# Side-chain swaps in a minibinder against FrlR

The target was the DNA-binding transcriptional regulator FrlR from Bacillota, possibly a single domain of it.

Target sequence: MVGIFDDKTFSSISTRLNASGINSYSKVINKSTFNGYSSISSKLNIPKDKEIFSLTRQRLNQNKEIIALEYFYTPKNLFPDIAEYDFSRVSLYDYMQKKNLKPSFFDRKLTIIPASNSLAEMLNVKKNHFVYCFEFIGFSKENQIVEYTKSYIDTSKIKFEYTLTK

Starting minibinder sequence: MIENDRDTIATVQDPETGDYLVIRRKEDRIVIDRERENEDGDLELIEEINLGPGEDFTLPSFPNFRVSVEED

Folding the sequences together gives this model.
Amino acid sequence: MVGIFDDKTFSSISTRLNASGINSYSKVINKSTFNGYSSISSKLNIPKDKEIFSLTRQRLNQNKEIIALEYFYTPKNLFPDIAEYDFSRVSLYDYMQKKNLKPSFFDRKLTIIPASNSLAEMLNVKKNHFVYCFEFIGFSKENQIVEYTKSYIDTSKIKFEYTLTK
Amino acid sequence: MIENDRDTIATVQDPETGDYLVIRRKEDRIVIDRERENEDGDLELIEEINLGPGEDFTLPSFPNFRVSVEED
């Protein structure tokens, strides 16, 4: 059973799935470099004229069912060679660790939303199917923002359980 | 997109009404507030549910979602 808990228990979707014994893999859908997209630049706390590297991946289980759709964004100047890597085969966080810029803590938000037509198509679910919309901003140990990630997770494949303990 | 504060566990968007179910933790309970956007764009509290020890909250069409308070 996989759950999304408070700030102290946050980990990547891949890590949470492994902890539950669920084998998964990623498929790269798109990668690009751009600037001038104010909402993403604001999340990364960079000027609009600075380049952003964007990576879109699906996460699939062993039955080739889509578990999640993940949008990753990072300031390109922190990772000048990032586009040279195939992140369907190379761990993104291992790559970032080699650069000494792996996130060490996160600000995060969970919203549960009905899938729009476009999101439903990308996740292969019906319109209005509930989806976890998980956002996080990752910080290096020097408190530098190194990523903004938005993940849409199929609620039929991942349980959310939260228990308030005393 | 609604930003969470530290006490917010999750926000659920109700597709039929457009209401938000905001699920917050308090010291010894979980509070679920149904909020609705009024004509001025402000959110108004419509309904509140409090969960105490041993109680849980689920959604009928979403069986993989559960929040609960530990029994005493």
């Amino acid at each position: 059973m996989v759950g999304i808990f408070d700030d102290k228990t946050f980990s990547s979707i891949s890590t949470r799935l492994n902890a539950s014994g669920i084998n998964s893999y990623s498929k790269v859908i798109n990668k690009s470099t751009f600037n001038g997209y104010s909402s993403i630049s604001s999340k990364l706390n960079i000027p609009k004229d600075k380049e952003i590297f964007s990576l879109t991946r699906q996460r699939l289980n062993q039955n080739k069912e889509i578990i999640a759709l993940e949008y990753f964004y990072t300031p390109k100047n922190l990772f000048p060679d990032i586009a040279e890597y195939d992140f369907s085969r190379v761990s993104l966080y291992d790559y970032m660790q080699k650069k000494n810029l792996k996130p060490s803590f996160f600000d995060r938000k969970l919203t549960i939303i009905p899938a729009s037509n476009s999101l439903a198509e990308m996740l292969n679910v019906k319109k209005n199917h509930f989806v976890y919309c998980f956002e996080f901003i990752g910080f290096s140990k020097e408190n530098q923002i190194v990523e903004y990630t938005k993940s849409y997770i199929d609620t039929s494949k991942i349980k959310f359980e939260y228990t308030l303990t005393k | 997109m609604i930003e969470n504060d530290r006490d917010t566990i999750a926000t659920v968007q109700d597709p039929e009404t457009g209401d938000y179910l905001v699920i917050r933790r308090k010291e010894d309970r979980i509070v679920i507030d149904r909020e609705r956007e009024n004509e001025d764009g402000d959110l108004e509290l419509i309904e509140e549910i409090n969960l105490g020890p041993g109680e849980d909250f689920t959604l009928p069409s979403f069986p993989n979602f559960r929040v609960s308070v530990e029994e005493d």

The site centred on two extended stretches of the target, K109–P114 and K159–K166. Binder strand 1 paired with the first through backbone hydrogen bonds, and strand 6 with the second. Every structure and outcome here came from computation, and no affinity was measured.

Each mutant was compared with the parent, the best design up to that point. All swaps were in the binder, and target residues are labelled as such.

## 1. R29→M and D72→N

Both positions lay in loops, where R29 grazed target L164 and D72 formed a salt bridge with target K166. The mutant ranked about level with the parent and was set aside. M29 remained peripheral and neutral N72 gave up the bridge, suggesting that this terminal charge pair contributed little.

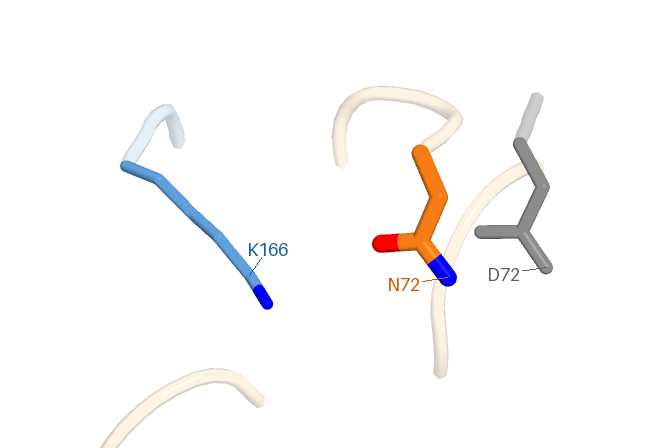
D72→N beside target K166, with the old side chain gray, the new one orange and the target blue. The close-ups each come from a single predicted structure, whose polar contacts are dashed; a bond that most other predictions lack is treated as absent in the text.

## 2. P15→D and N64→R

Loop residue P15 rested against target P114 and F130. N64, in another loop, hydrogen-bonded to target Y132 and the backbones of T155, S156 and F160.

Predicted affinity was lower, so the parent stayed. D15 lost target F130, while R64 lost the bonds to target Y132 and T155. Either could have mattered: a carboxylate is a poor partner for an aromatic face, and arginine cannot reproduce asparagine's compact bonding geometry.

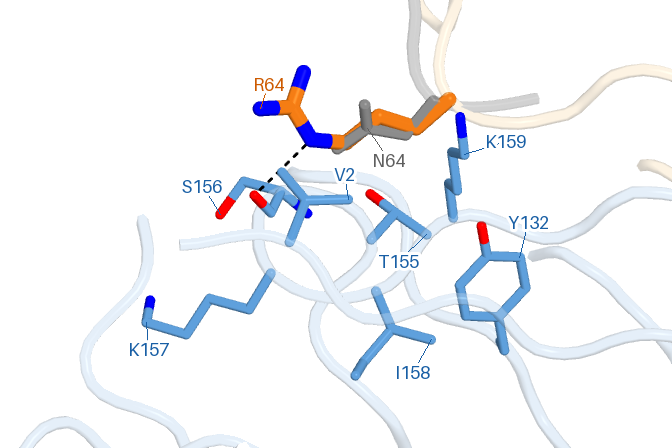
N64→R among target Y132, T155, S156 and K159.

## 3. V12→F and P53→R

V12 in strand 1 nestled against target I112 and F130, while loop residue P53 only brushed target K166. This pair ranked far worse and was dropped. No reliable complex emerged, leaving no new contacts to inspect. Phenylalanine may have overfilled valine's space, though losing proline could also have disturbed the binder.

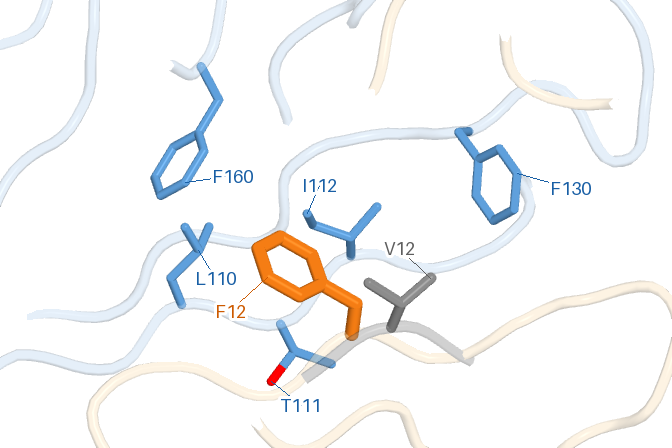
V12→F near target I112 and F130, with the mutant laid onto the parent's pose.

## 4. I2→L and R25→E

Near the N-terminus, I2 made only glancing contact with target K109. R25 in strand 2 hydrogen-bonded to target Y162.

The modelled interface improved, and the mutant became the parent. L2 settled among target K43, D107, R108, K109, E135 and I137, adding a backbone hydrogen bond to D107. E25 kept the tyrosine bond and lay against target Y162 and L164. Leucine's shape may have let it nestle between I137 and the carbon stems of the charged residues, but neither swap was tested alone.

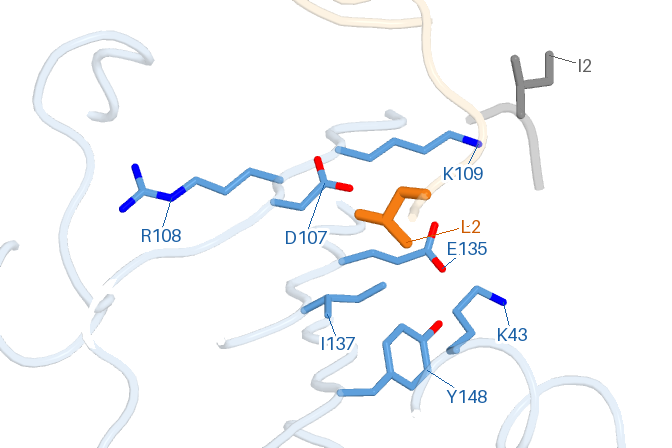
I2→L among target K43, D107, R108, K109, E135 and I137, with the old binder laid onto the new pose.

## 5. I9→V and E70→D

I9 in strand 1 touched target F160 and Y162. Loop residue E70 paired its backbone with target L164 and lay beside T165. Shortening both left predicted affinity essentially unchanged, and the parent was kept. These contacts all survived, apparently without needing the extra carbons.

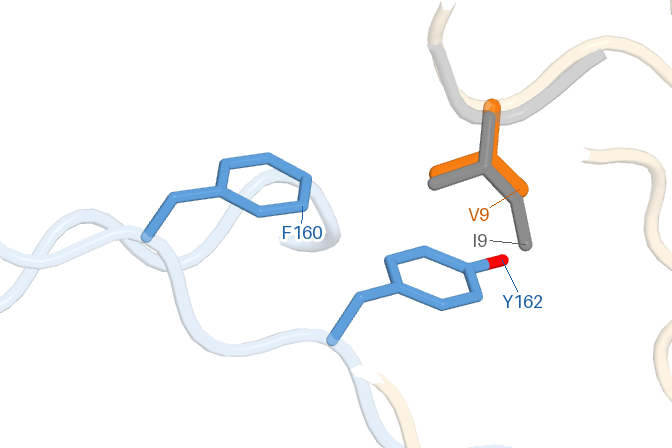
I9→V against target F160 and Y162.

## 6. A10→I and F65→W

A10 in strand 1 sat against target L110, and F65 in strand 6 against target I112 and F160. The mutant ranked worse and was discarded. I10 additionally reached target I112 and F160, the very residues W65 still occupied. Two enlarged side chains may have crowded one hydrophobic patch.

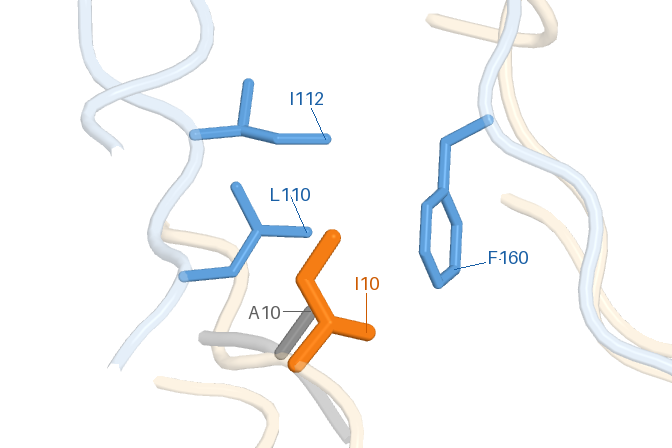
A10→I beside target L110, I112 and F160.

## 7. E70→R and D72→G

E70 bonded to target L164 through its backbone, while D72 had no persistent partner in this parent. There was no appreciable change in rank, so neither swap was retained. R70 held the same contacts despite its reversed charge, and G72 stayed free. Position 70 seemed to contribute mainly its backbone.

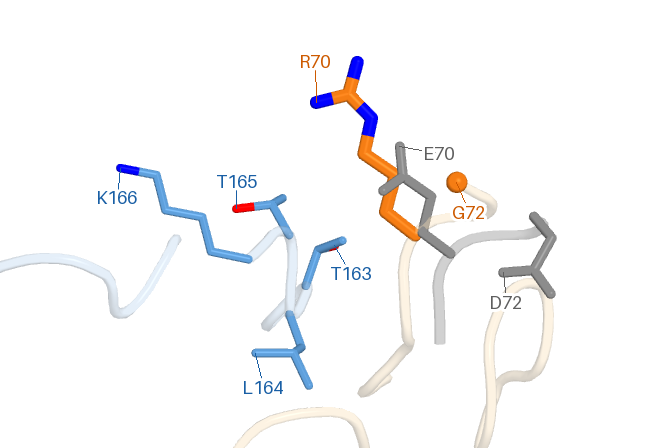
E70→R and D72→G near target T163, L164, T165 and K166.

## 8. A10→F and V67→G

A10 contacted target L110, and V67 in strand 6 lightly touched target F160 and Y162. Predicted affinity was far lower, and the parent stood. The mutant could not be placed on the target with any certainty. Bulk at position 10 was again a suspect, but flexible glycine could equally have weakened a pairing strand.

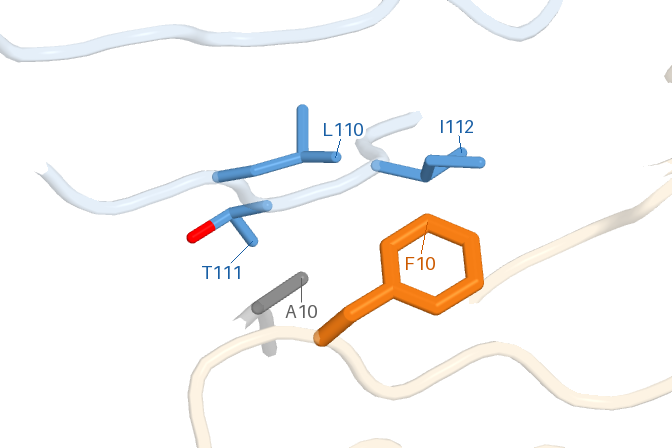
A10→F near target L110, T111 and I112.

## 9. P15→D and I30→V

P15 lay against target P114 and F130, and I30 in strand 3 against target L164. The modelled interface deteriorated, ruling out the pair. V30 still reached the leucine, whereas D15 again lost target F130. The recurrence cast suspicion on aspartate here, although it was never tried alone.

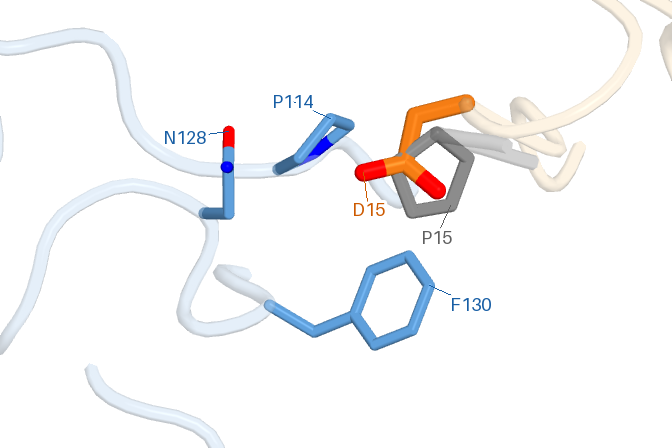
P15→D near target P114, N128 and F130.

## 10. T11→I and S68→A

T11 in strand 1 paired with target L110 and I112. S68 in strand 6 paired with target Y162 and L164 and also hydrogen-bonded to T163. The mutant ranked alongside the parent without replacing it. Backbone pairing persisted at both positions, while A68 lost the bond to target T163. Neither hydroxyl appeared essential.

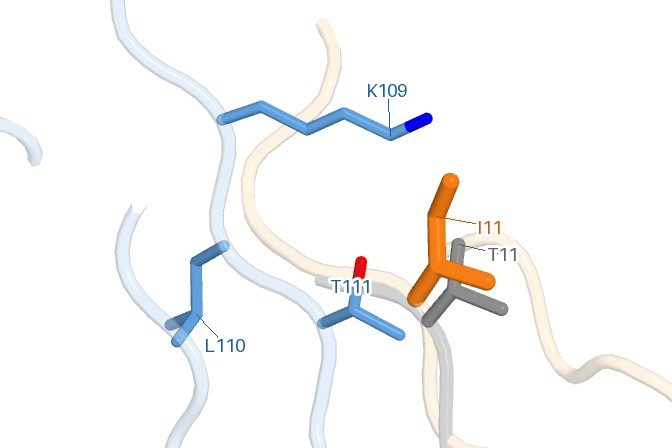
T11→I alongside target K109, L110 and T111.

## 11. E25→V and R29→V

E25 hydrogen-bonded to target Y162 and touched L164, which R29 only skimmed. With valine at both positions, predicted affinity was lower and the parent remained. V25 touched the same residues but could not bond to the tyrosine hydroxyl, and V29 stayed marginal. The missing polar interaction was a plausible cause.

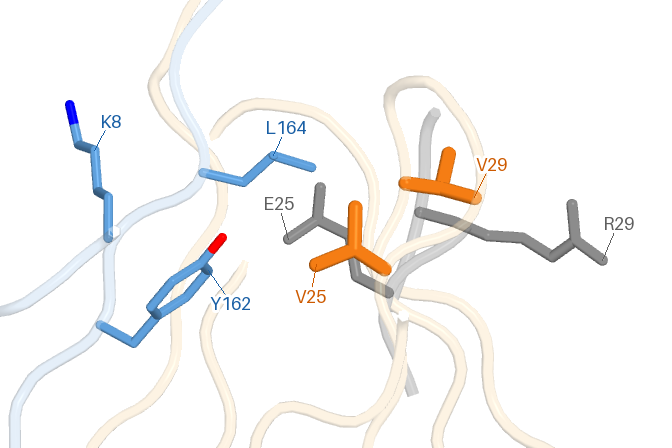
E25→V and R29→V near target K8, Y162 and L164.

## 12. N4→G and D28→W

Loop residue N4 leaned on target K109, while D28, also in a loop, brushed target L164. The modelled interface was neither better nor worse, and the swaps were left behind. G4 lost its contact, and W28 merely grazed target L164 and K166. Even a large ring apparently found little to grip at this rim.

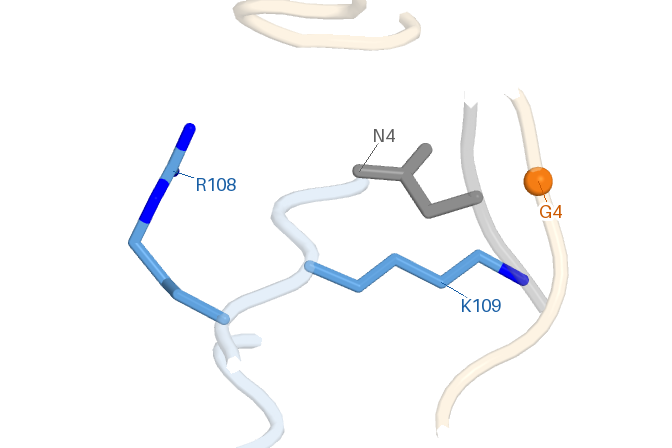
N4→G beside target R108 and K109.

## 13. E25→D and D28→L

E25 held its hydrogen bond to target Y162, with D28 at the fringe of target L164.

This mutant ranked better and took over as parent. D25 preserved the bond with a shorter side chain but no longer touched target L164, and L28 remained peripheral. Binder V12 lost target F130, and binder Q13 and P15 lost target P114. These changes did not explain the gain. Aspartate may have held the bond with less flexibility, but either swap could have been responsible.

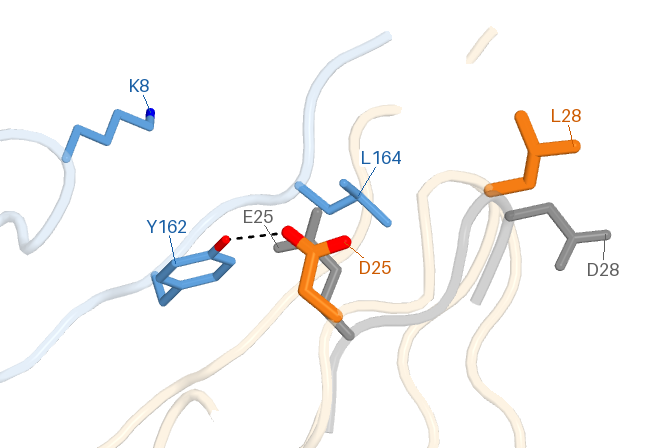
E25→D and D28→L near target K8, Y162 and L164.

## 14. L28→H and V67→I

L28 made light contact with target L164, as did V67 with target F160 and Y162. Predicted affinity came out lower, and the parent was retained. H28 stayed at the edge, while I67 pressed more closely against target F160. The contacts offered no clear reason for the decline.

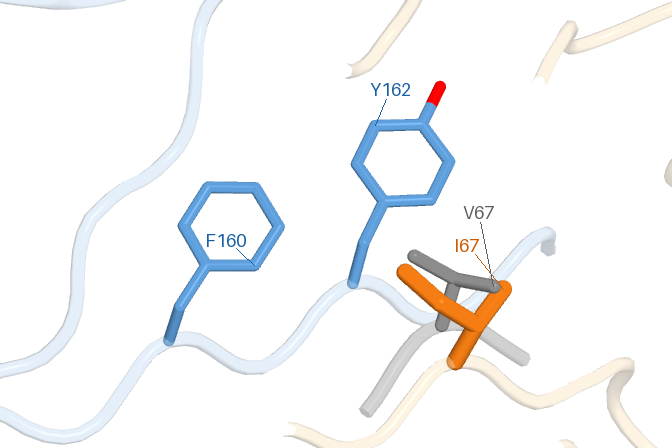
V67→I beside target F160 and Y162.

## 15. V69→F and D72→P

V69 in strand 6 rested on target L164, and in this parent D72 formed a salt bridge with target K166. The modelled interface deteriorated sharply, so both swaps were rejected. F69 still touched the leucine, but P72 lost the bridge and binder M1 lost target F139. Since earlier swaps at 72 had been tolerated, phenylalanine's bulk or proline's rigidity seemed likelier causes than the lost charge.

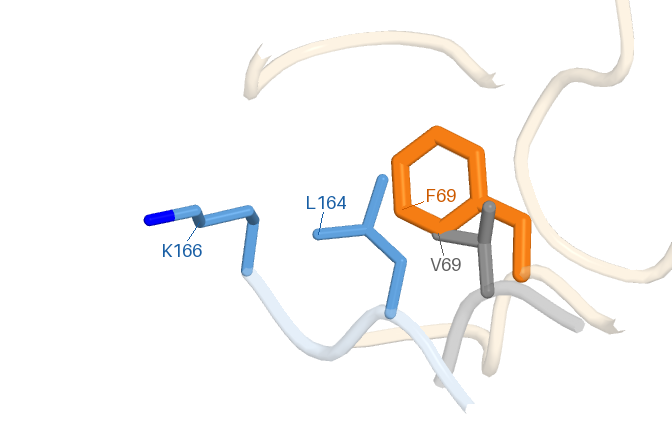
V69→F near target L164 and K166.

## 16. Q13→V and D72→W

Q13 in strand 1 paired with the backbone of target I112, and D72 bridged to target K166. The ranking hardly moved, leaving the parent in place. V13 kept the pairing and touched target P114, while W72 lay against target T165 and K166. These nonpolar contacts brought no evident net benefit.

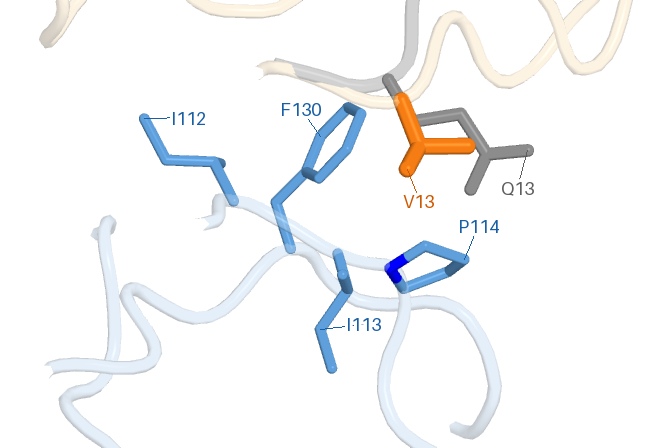
Q13→V near target I112, I113, P114 and F130.

## 17. I9→V and V69→P

I9 touched target F160 and Y162 and now also made a backbone hydrogen bond to target R108. V69 lay on target L164.

The mutant ranked far worse and was not kept. V9 lost the bond to target R108. P69 showed a backbone bond with target L164, but neighbouring binder S68 lost its bonds to target L164 and T163. Because I9→V had been tolerated before, proline distorting the strand was the likelier explanation.

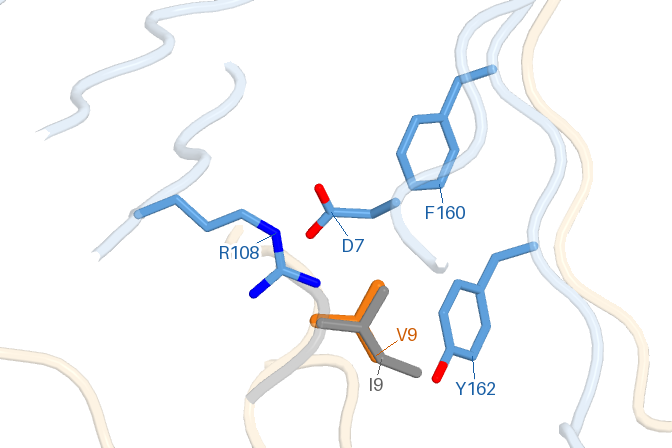
I9→V near target R108, F160 and Y162.

## 18. P53→A and N64→R

P53 had no lasting contact with the target. N64 hydrogen-bonded to target Y132 and the backbones of T155 and F160, and touched K159.

Predicted affinity was much lower, and the parent held. A53 only grazed target K166. R64 kept the backbone pairing and touched target S156, but lost Y132, T155 and K159. Both arginine mutants had thus broken the same polar network, suggesting a poor fit, though P53→A may have contributed.

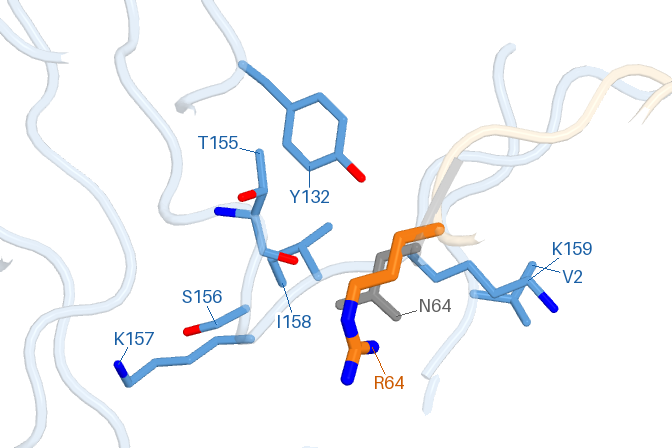
N64→R among target Y132, T155, S156 and K159.

## The final design

The best design was mutant 13, which carried I2→L, R25→D and D28→L. It ranked better than the start, and its interface was predicted with confidence.

Final sequence: MLENDRDTIATVQDPETGDYLVIRDKELRIVIDRERENEDGDLELIEEINLGPGEDFTLPSFPNFRVSVEED

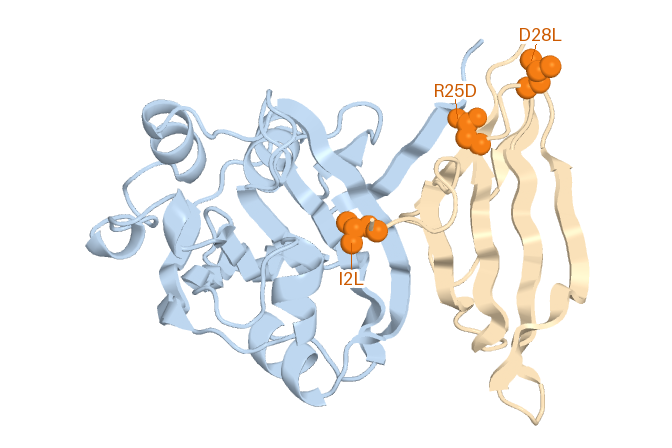
The final complex, with the target pale blue, the binder pale orange and side chains differing from the start as orange spheres.

## What the target wanted

The predictions favored preserving backbone pairing on both sides of the site: binder 11 and 13 with target L110 and I112, and binder 64, 66, 68 and 70 with target F160, Y162 and L164. Side chains at 11, 13, 68 and 70 were flexible choices, as was the terminal residue in most mutants.

Between those strands, the models favored closely fitted nonpolar residues: binder I9, A10, V12, F62 and F65 over target L110, I112, Y132, F160 and Y162, and binder I30 and V69 on target L164. Around this core, they favored leucine at 2, proline at 15 against target F130, a hydrogen-bonding residue such as aspartate at 25 for target Y162, and compact asparagine at 64. Leucine at 28 accompanied a gain without an obvious interface role.

The predictions argued against extra bulk at 10, 12, 65, 67 or 69, glycine or proline within strand 6, aspartate at 15, valine at 25 and arginine at 64. Because swaps always came in pairs, each of these preferences remained an inference.